The target was a DUF4426 domain-containing protein from Cytophagales, possibly a single domain of it.

Target sequence: MQIARQFLLAVLGGKYDDAYRMLAPEVKVSVSPVRFRAAAEPIYRQGQQRGAGIDLYRLGLRIGENDQVRWFYAFTFKSDSLVKAPQQLDVSFRDSAATGVLEFRMVPPAAESSPGSPR

Starting nanobody, numbered sequentially along the chain: QVQLVESGGGLVQAGGSLRLSCAASGRTSRIRIMGWFRQAPGKEREFVAAILWKTDKTYYADSVKGRFTISRDNAKNTVYLQMNSLKPEDTAVYYCAASTTGYLYFGEDGEAYWGQGTQVTVSS

Here is the predicted structure of the unmutated complex.
């Protein structure tokens, strides 16, 4: 089972210590468990409102700042299966091995999103 | 505004080689990244390789590292995938993809440009 799915399920279930262990080592150096929990809480709250079931929606590459390329997996809630612009949950990695989480975020629905906003 | 045409697929014995080509036409000056995805029967489409247009940096899926090489020819707006030491597990339809936004991904929203695909079959 992919690390990206396991990470999101841990956050959605409130298992922040388990999710924190899945972060890449370089992230753990700069982000404490307390700051991690605060950053992950919005995703947890969405899971409490929508249910914790998620499906893989997209996978690919994203070019970031300084032409840094990140592998990402995007998930949507099962409760959004009929919604045109579902809430997207992104998890990114340094490479296709996908062994340590570098970044995670809620992506605004496509109808309201604007490109170019770094997170 | 970008059209992609793949070629070079075919039938090859295990251990053999093939070279795929992807010719881009249209508004190609805005391309930021090109790459290859593949889809085997009954499986999800997966990433194979990508090349950044400005820097020529390359990226590979772990399953193809050391066997596949992505390259490009800027004069012809063409990206190549040299596939060596082919295995039956490499059997798939190979799709070329291009992005002008810096997001190269498989998904339903269609933000990347895609070719129609070329079949690669590796016999054991």
């Amino acid at each position: 089972m992919q690390i990206a799915r396991q990470f999101l399920l841990a956050v959605l279930g409130g298992k922040y210590d388990d999710a924190y262990r899945m972060l890449a080592p370089e992230v753990k150096v700069s982000v404490s468990p307390v700051r991690f929990r605060a950053a992950a809480e919005p995703i947890y709250r969405q899971g409490q409102q929508r249910g914790a079931g998620i499906d893989l929606y997209r996978l690919g590459l994203r070019i970031g700042e300084n032409d840094q390329v990140r592998w990402f997996y995007a998930f949507t809630f099962k409760s959004d299966s009929l919604v045109k612009a579902p809430q997207q949950l992104d998890v990114s990695f340094r490479d296709s091995a996908a062994t340590g989480v570098l970044e995670f975020r809620m992506v605004p629905p496509a109808a309201e999103s604007s490109p170019g906003s770094p997170r | 505004q970008v059209q992609l045409v793949e070629s070079g697929g075919g039938l090859v014995q295990a251990g053999g080689s093939l070279r795929l080509s992807c010719a881009a036409s249209g508004r190609t000056s805005r391309i930021r990244i090109m790459g290859w995805f593949r889809q085997a029967p009954g499986k999800e489409r997966e990433f194979v390789a990508a090349i950044l247009w400005k820097t020529d940096k390359t990226y590979y899926a772990d399953s193809v590292k050391g066997r596949f090489t992505i390259s490009r020819d800027n004069a012809k707006n063409t990206v190549y995938l040299q596939m060596n030491s082919l295995k039956p597990e490499d059997t798939a339809v190979y799709y070329c993809a291009a992005s002008t936004t810096g997001y190269l991904y498989f998904g339903e929203d269609g933000e990347a440009y895609w070719g129609q695909g070329t079949q690669v079959t590796v016999s054991s």

All structures and binding outcomes here were computed rather than measured.

Trial 1, G102R in the binder's CDR3, was predicted to be harmless, ranking level with the starting design. Gly102 had made a backbone-to-backbone hydrogen bond with target Ile63, which arginine kept while also packing against Ile63. Elsewhere, binder Lys57 met target Asp67, but binder Asp62 came near the like charge of target Asp95. With no net gain, the starting design remained the incumbent.

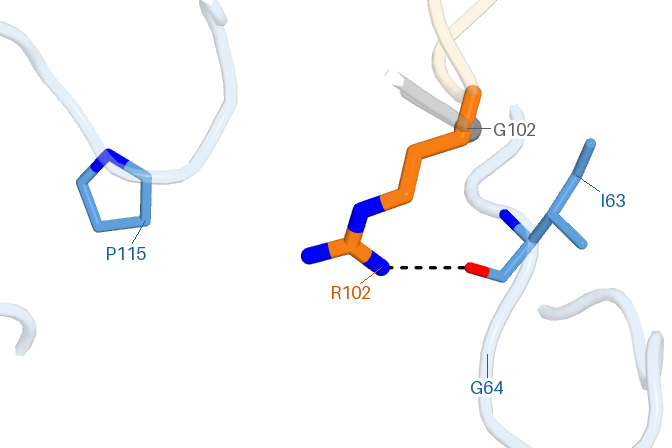
G102R near target Ile63 and Gly64, with the old side chain in gray, the new one in orange and target residues in blue. Here and below, any dashes link polar atoms that lie close in one sampled model; a bond that most other predictions lack is treated as absent in the text.

Trial 2, D109N in CDR3, left the ranking about the same and was not kept. Asp109 had only grazed target Arg58. The neutral amide gave no reliable pose to inspect, but the result suggested that the charge contributed little.

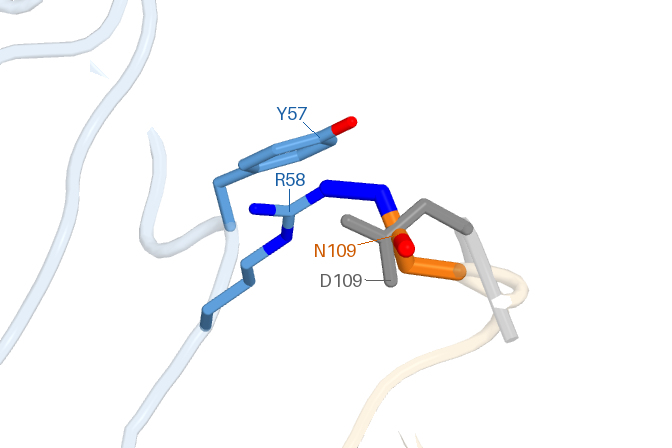
D109N with target Tyr57 and Arg58.

In trial 3, D109R was likewise predicted to be harmless, and Asp109 stayed. The pose was again uncertain. That even charge reversal near target Arg58 made no difference fitted a position at the edge of the interface.

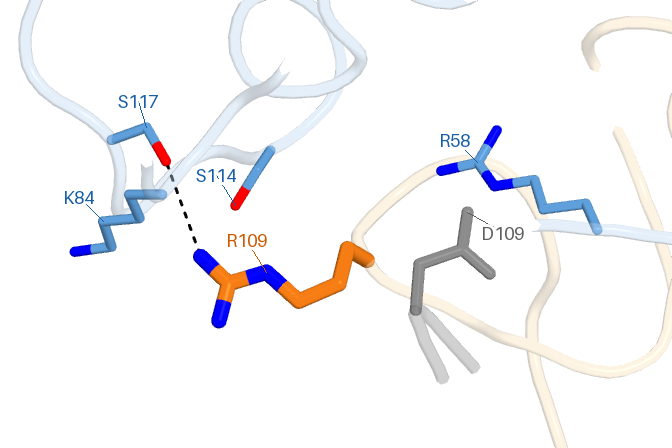
D109R with target Arg58, Lys84, Ser114 and Ser117.

F106W, the CDR3 replacement in trial 4, ranked alongside the incumbent and was set aside. Both residues bonded backbone to backbone with target Leu59, and the larger ring added no contact.

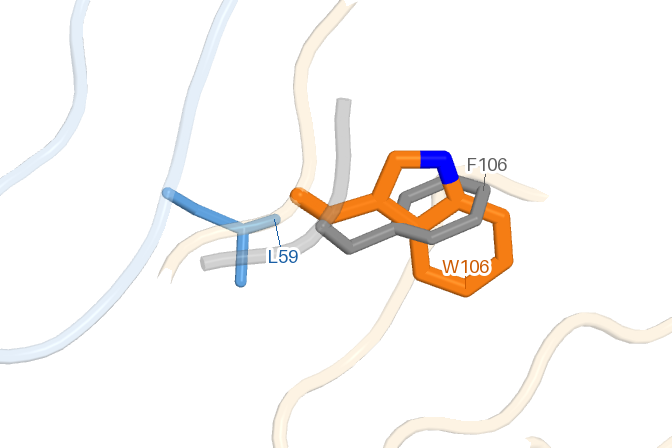
F106W beside target Leu59.

In trial 5, F106V was predicted to bind more tightly and became the incumbent. The backbone bond to target Leu59 persisted while the pose shifted. Valine is small and β-branched and favors an extended backbone, so it may have suited pairing with this target strand better than either aromatic residue.

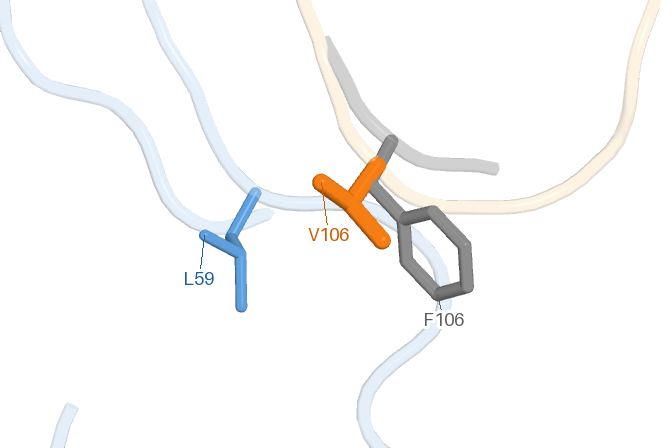
F106V beside target Leu59.

Trial 6, G110E in CDR3, ranked lower and was dropped. Gly110 had no consistent contact with the target and the variant could not be placed confidently, so contacts did not explain the loss. The loop may have needed glycine's flexibility.

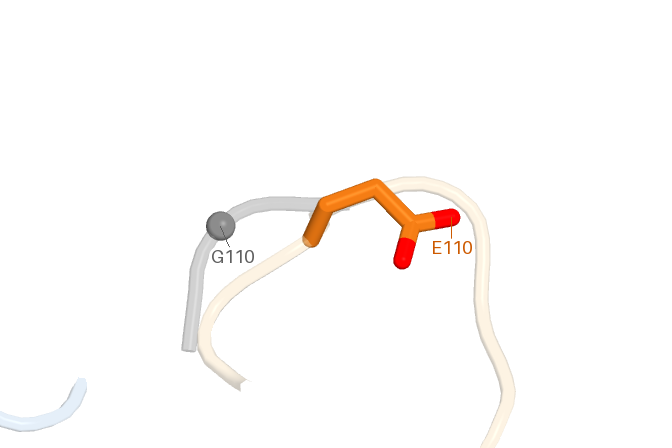
G110E, with no target residue close enough to be drawn.

Y103D in CDR3, tested in trial 7, was predicted to be harmful and was not adopted. Tyr103 had packed against target Arg62 and Phe72. The variant had no dependable pose, but aspartate may have been too short to replace that packing or to pair well with the arginine.

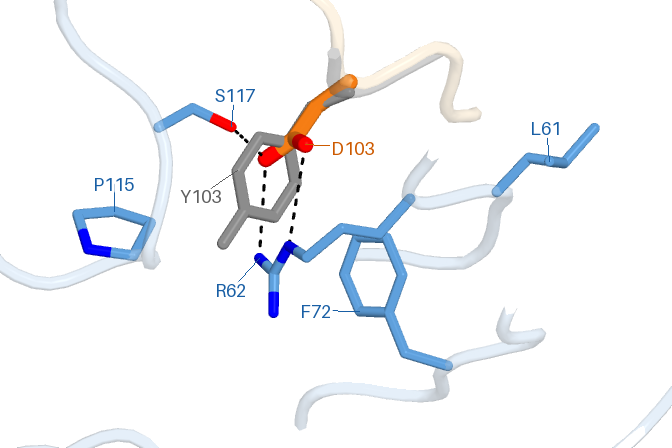
Y103D with target Leu61, Arg62 and Phe72.

Trial 8 made L52H in CDR2, which was predicted to bind more weakly, so Leu52 was retained. Leucine had rested on target Ile63 and Val69. Histidine's placement was uncertain, but a polar ring was plausibly a poor match for these aliphatic side chains.

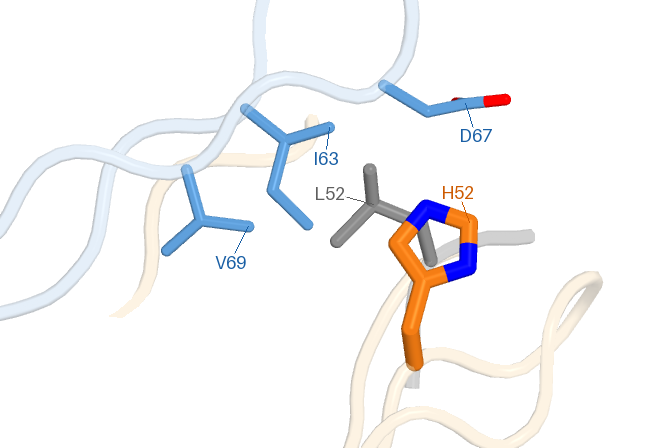
L52H with target Ile63, Asp67 and Val69.

In trial 9, Y103F ranked below the incumbent and was discarded. Phenylalanine retained the ring that had lain against target Arg62 and Phe72, yet gave no confident pose. Losing only the hydroxyl was enough to hurt, which suggested that this position benefited from a polar tip on a long side chain.

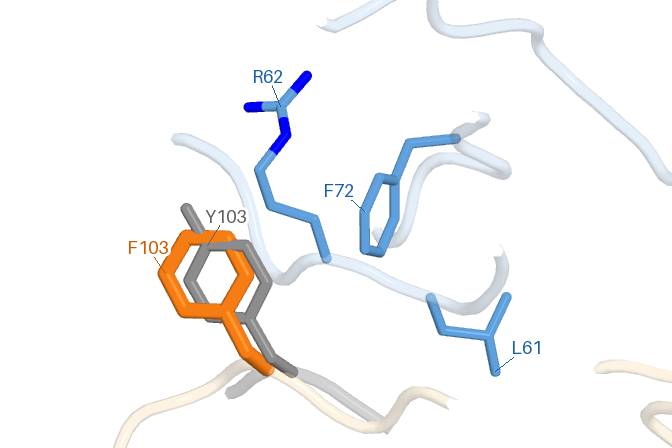
Y103F with target Leu61, Arg62 and Phe72.

Trial 10, G107N in CDR3, was predicted to bind much more tightly and was carried forward with Val106. Gly107 had only brushed target Tyr57. Asparagine hydrogen-bonded to the backbone of target Tyr57 and Leu59 and packed against Arg58 and Leu59. The pose shifted, and binder Glu108 gained packing and a salt bridge with target Arg58. An amide can both donate and accept hydrogen bonds, so it probably secured the loop along the target strand and brought its neighbor into reach.

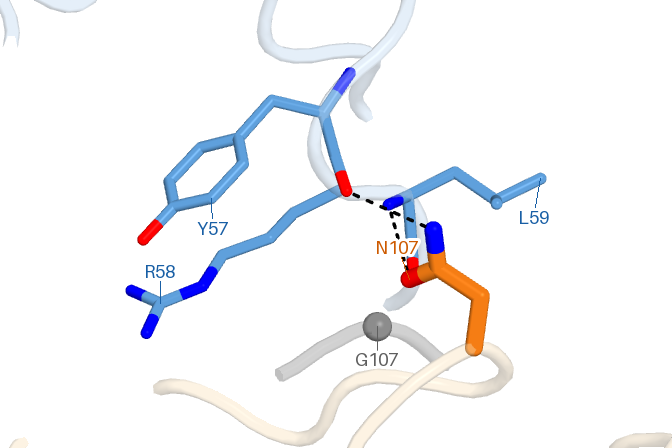
G107N with target Tyr57, Arg58 and Leu59.

N107L, in trial 11, ranked far lower, and Asn107 stayed. No trustworthy pose emerged. Leucine is similar to asparagine in size, but its side chain cannot hydrogen-bond to the backbone of target Tyr57 and Leu59. The amide, more than added bulk, therefore seemed responsible for the advantage over glycine.

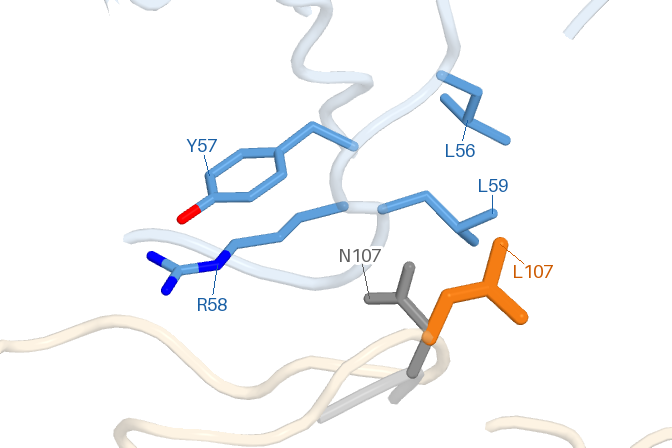
N107L with target Leu56, Tyr57, Arg58 and Leu59.

In trial 12, V106L was predicted to be harmful and was rejected. Leucine kept the backbone bond to target Leu59 and the packing that valine by then made against Leu59 and Trp71. The differences lay nearby: binder Asn107 lost its bond to the Leu59 backbone, and binder Glu108 lost its packing and salt bridge with target Arg58. A new backbone hydrogen bond from binder Asp109 to Arg58 evidently did not compensate. Like phenylalanine and tryptophan, leucine is larger than valine and lacks its β-branch, so it may have positioned the following residues less well.

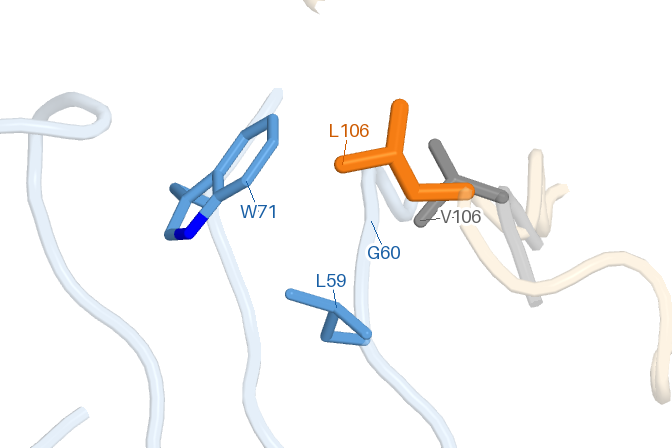
V106L with target Leu59, Gly60 and Trp71.

Trial 13, Y105G in CDR3, was predicted to bind far more weakly and was not kept. Tyr105 had hydrogen-bonded to target Arg58 and packed against Arg58 and Phe72. The variant's pose was unresolved, but glycine offered no side chain for these contacts and probably also loosened the paired backbone.

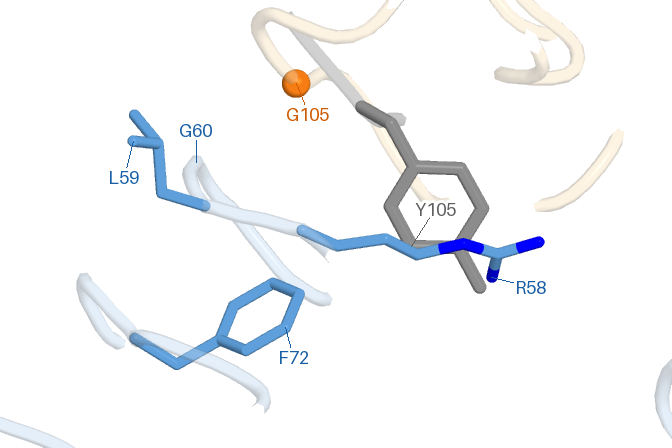
Y105G with target Arg58, Leu59, Gly60 and Phe72.

I33V in CDR1 ranked much lower in trial 14, leaving the incumbent unchanged. Valine still touched target Ile63, as isoleucine had. However, binder Arg32 lost its packing on Ile63 and binder Glu108 its packing on target Arg58, while binder Phe37 and Leu104 gained contacts with target Trp71 and Leu61, respectively. Removing a methyl group may have let the interface settle differently, though these changes did not clearly account for so large a loss.

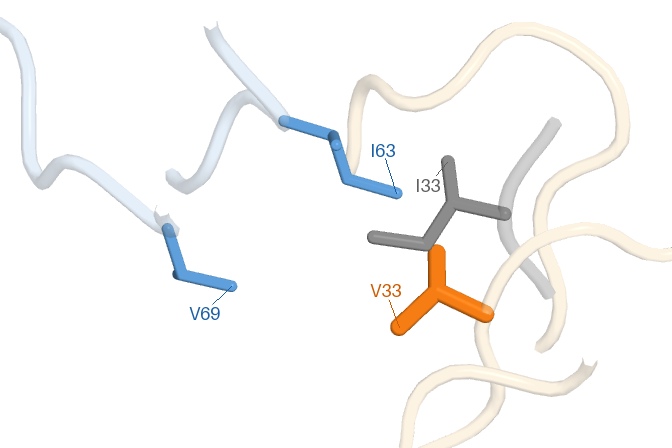
I33V with target Ile63 and Val69.

In trial 15, Y103E was predicted to be helpful and joined Val106 and Asn107 in the incumbent. Tyrosine had packed against target Arg62 and Phe72 and, at this stage, hydrogen-bonded to target Arg105. Glutamate gave up the Phe72 and Arg105 contacts but kept the packing on Arg62 and formed a salt bridge with it. Packing on target Leu59 also passed from binder Asn107 to binder Tyr105. Glutamate plausibly combined the reach that aspartate lacked with the polar end that phenylalanine lacked, although those replacements had been tested before Asn107 was present.

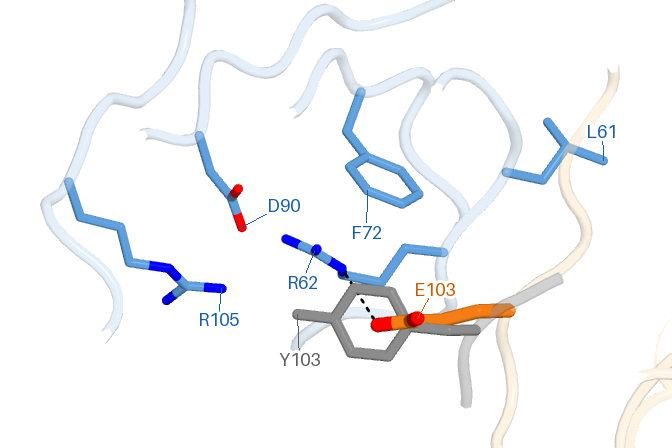
Y103E with target Leu61, Arg62, Phe72, Asp90 and Arg105.

Trial 16, L104N in CDR3, was predicted to be very harmful, and Leu104 was retained. Leucine had bonded backbone to backbone with target Leu61, and the variant gave no reliable pose. Asparagine could in principle make the same bond, so the loss may have reflected its weaker preference for strands or its polarity beside hydrophobic target Leu61 and Ile63.

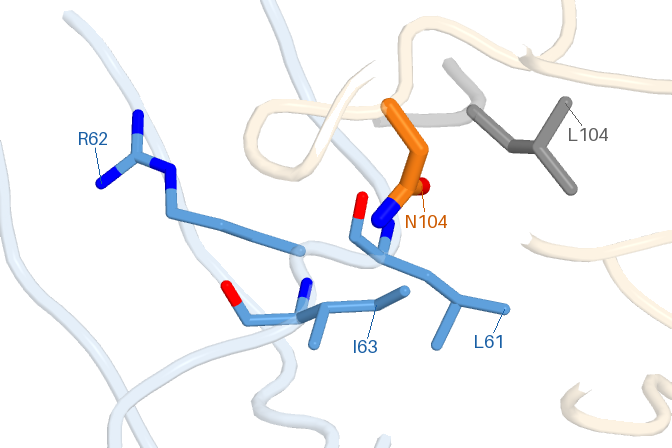
L104N, laid onto the earlier design's pose, with target Leu61, Arg62 and Ile63.

The best design overall carried Y103E, F106V and G107N. It ranked far higher than the starting nanobody, and its interface was predicted with moderate confidence.

Final sequence: QVQLVESGGGLVQAGGSLRLSCAASGRTSRIRIMGWFRQAPGKEREFVAAILWKTDKTYYADSVKGRFTISRDNAKNTVYLQMNSLKPEDTAVYYCAASTTGELYVNEDGEAYWGQGTQVTVSS

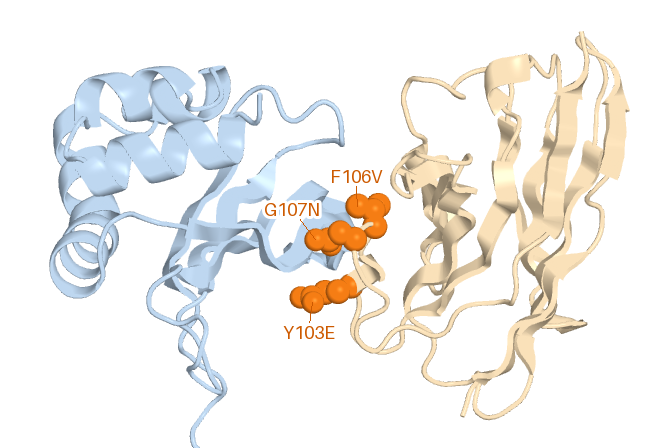
The whole final complex, with the target in pale blue, the binder in pale orange and the side chains that differ from the start as orange spheres.

The predictions favored a CDR3 that ran along the target strand from Tyr57 to Ile63, with binder positions 102, 104 and 106 bonding backbone to backbone with target Ile63, Leu61 and Leu59. Position 102 accepted glycine or arginine, 104 preferred leucine to asparagine, and 106 did best with compact, β-branched valine. At 107 they favored an amide able to bond to the target backbone. The strand's arginines were best met by long side chains with polar ends: binder Glu103 for target Arg62, and binder Tyr105 and Glu108 for target Arg58, with the tyrosine also covering target Phe72.

The modelled interface also relied on hydrophobic packing, with binder Ile33 and Leu52 against target Ile63. Binder Leu52 and Tyr59 covered target Val69, and framework Phe47 lay on target Leu61 and Trp71, though Tyr59 and Phe47 were never varied. The predictions argued against shortening binder position 33, putting histidine at 52 or asparagine at 104, using aspartate or phenylalanine at 103, removing the side chain at 105, enlarging 106, making 107 nonpolar, or replacing Gly110 with glutamate. Charge at 109 made little predicted difference when tested in the starting design.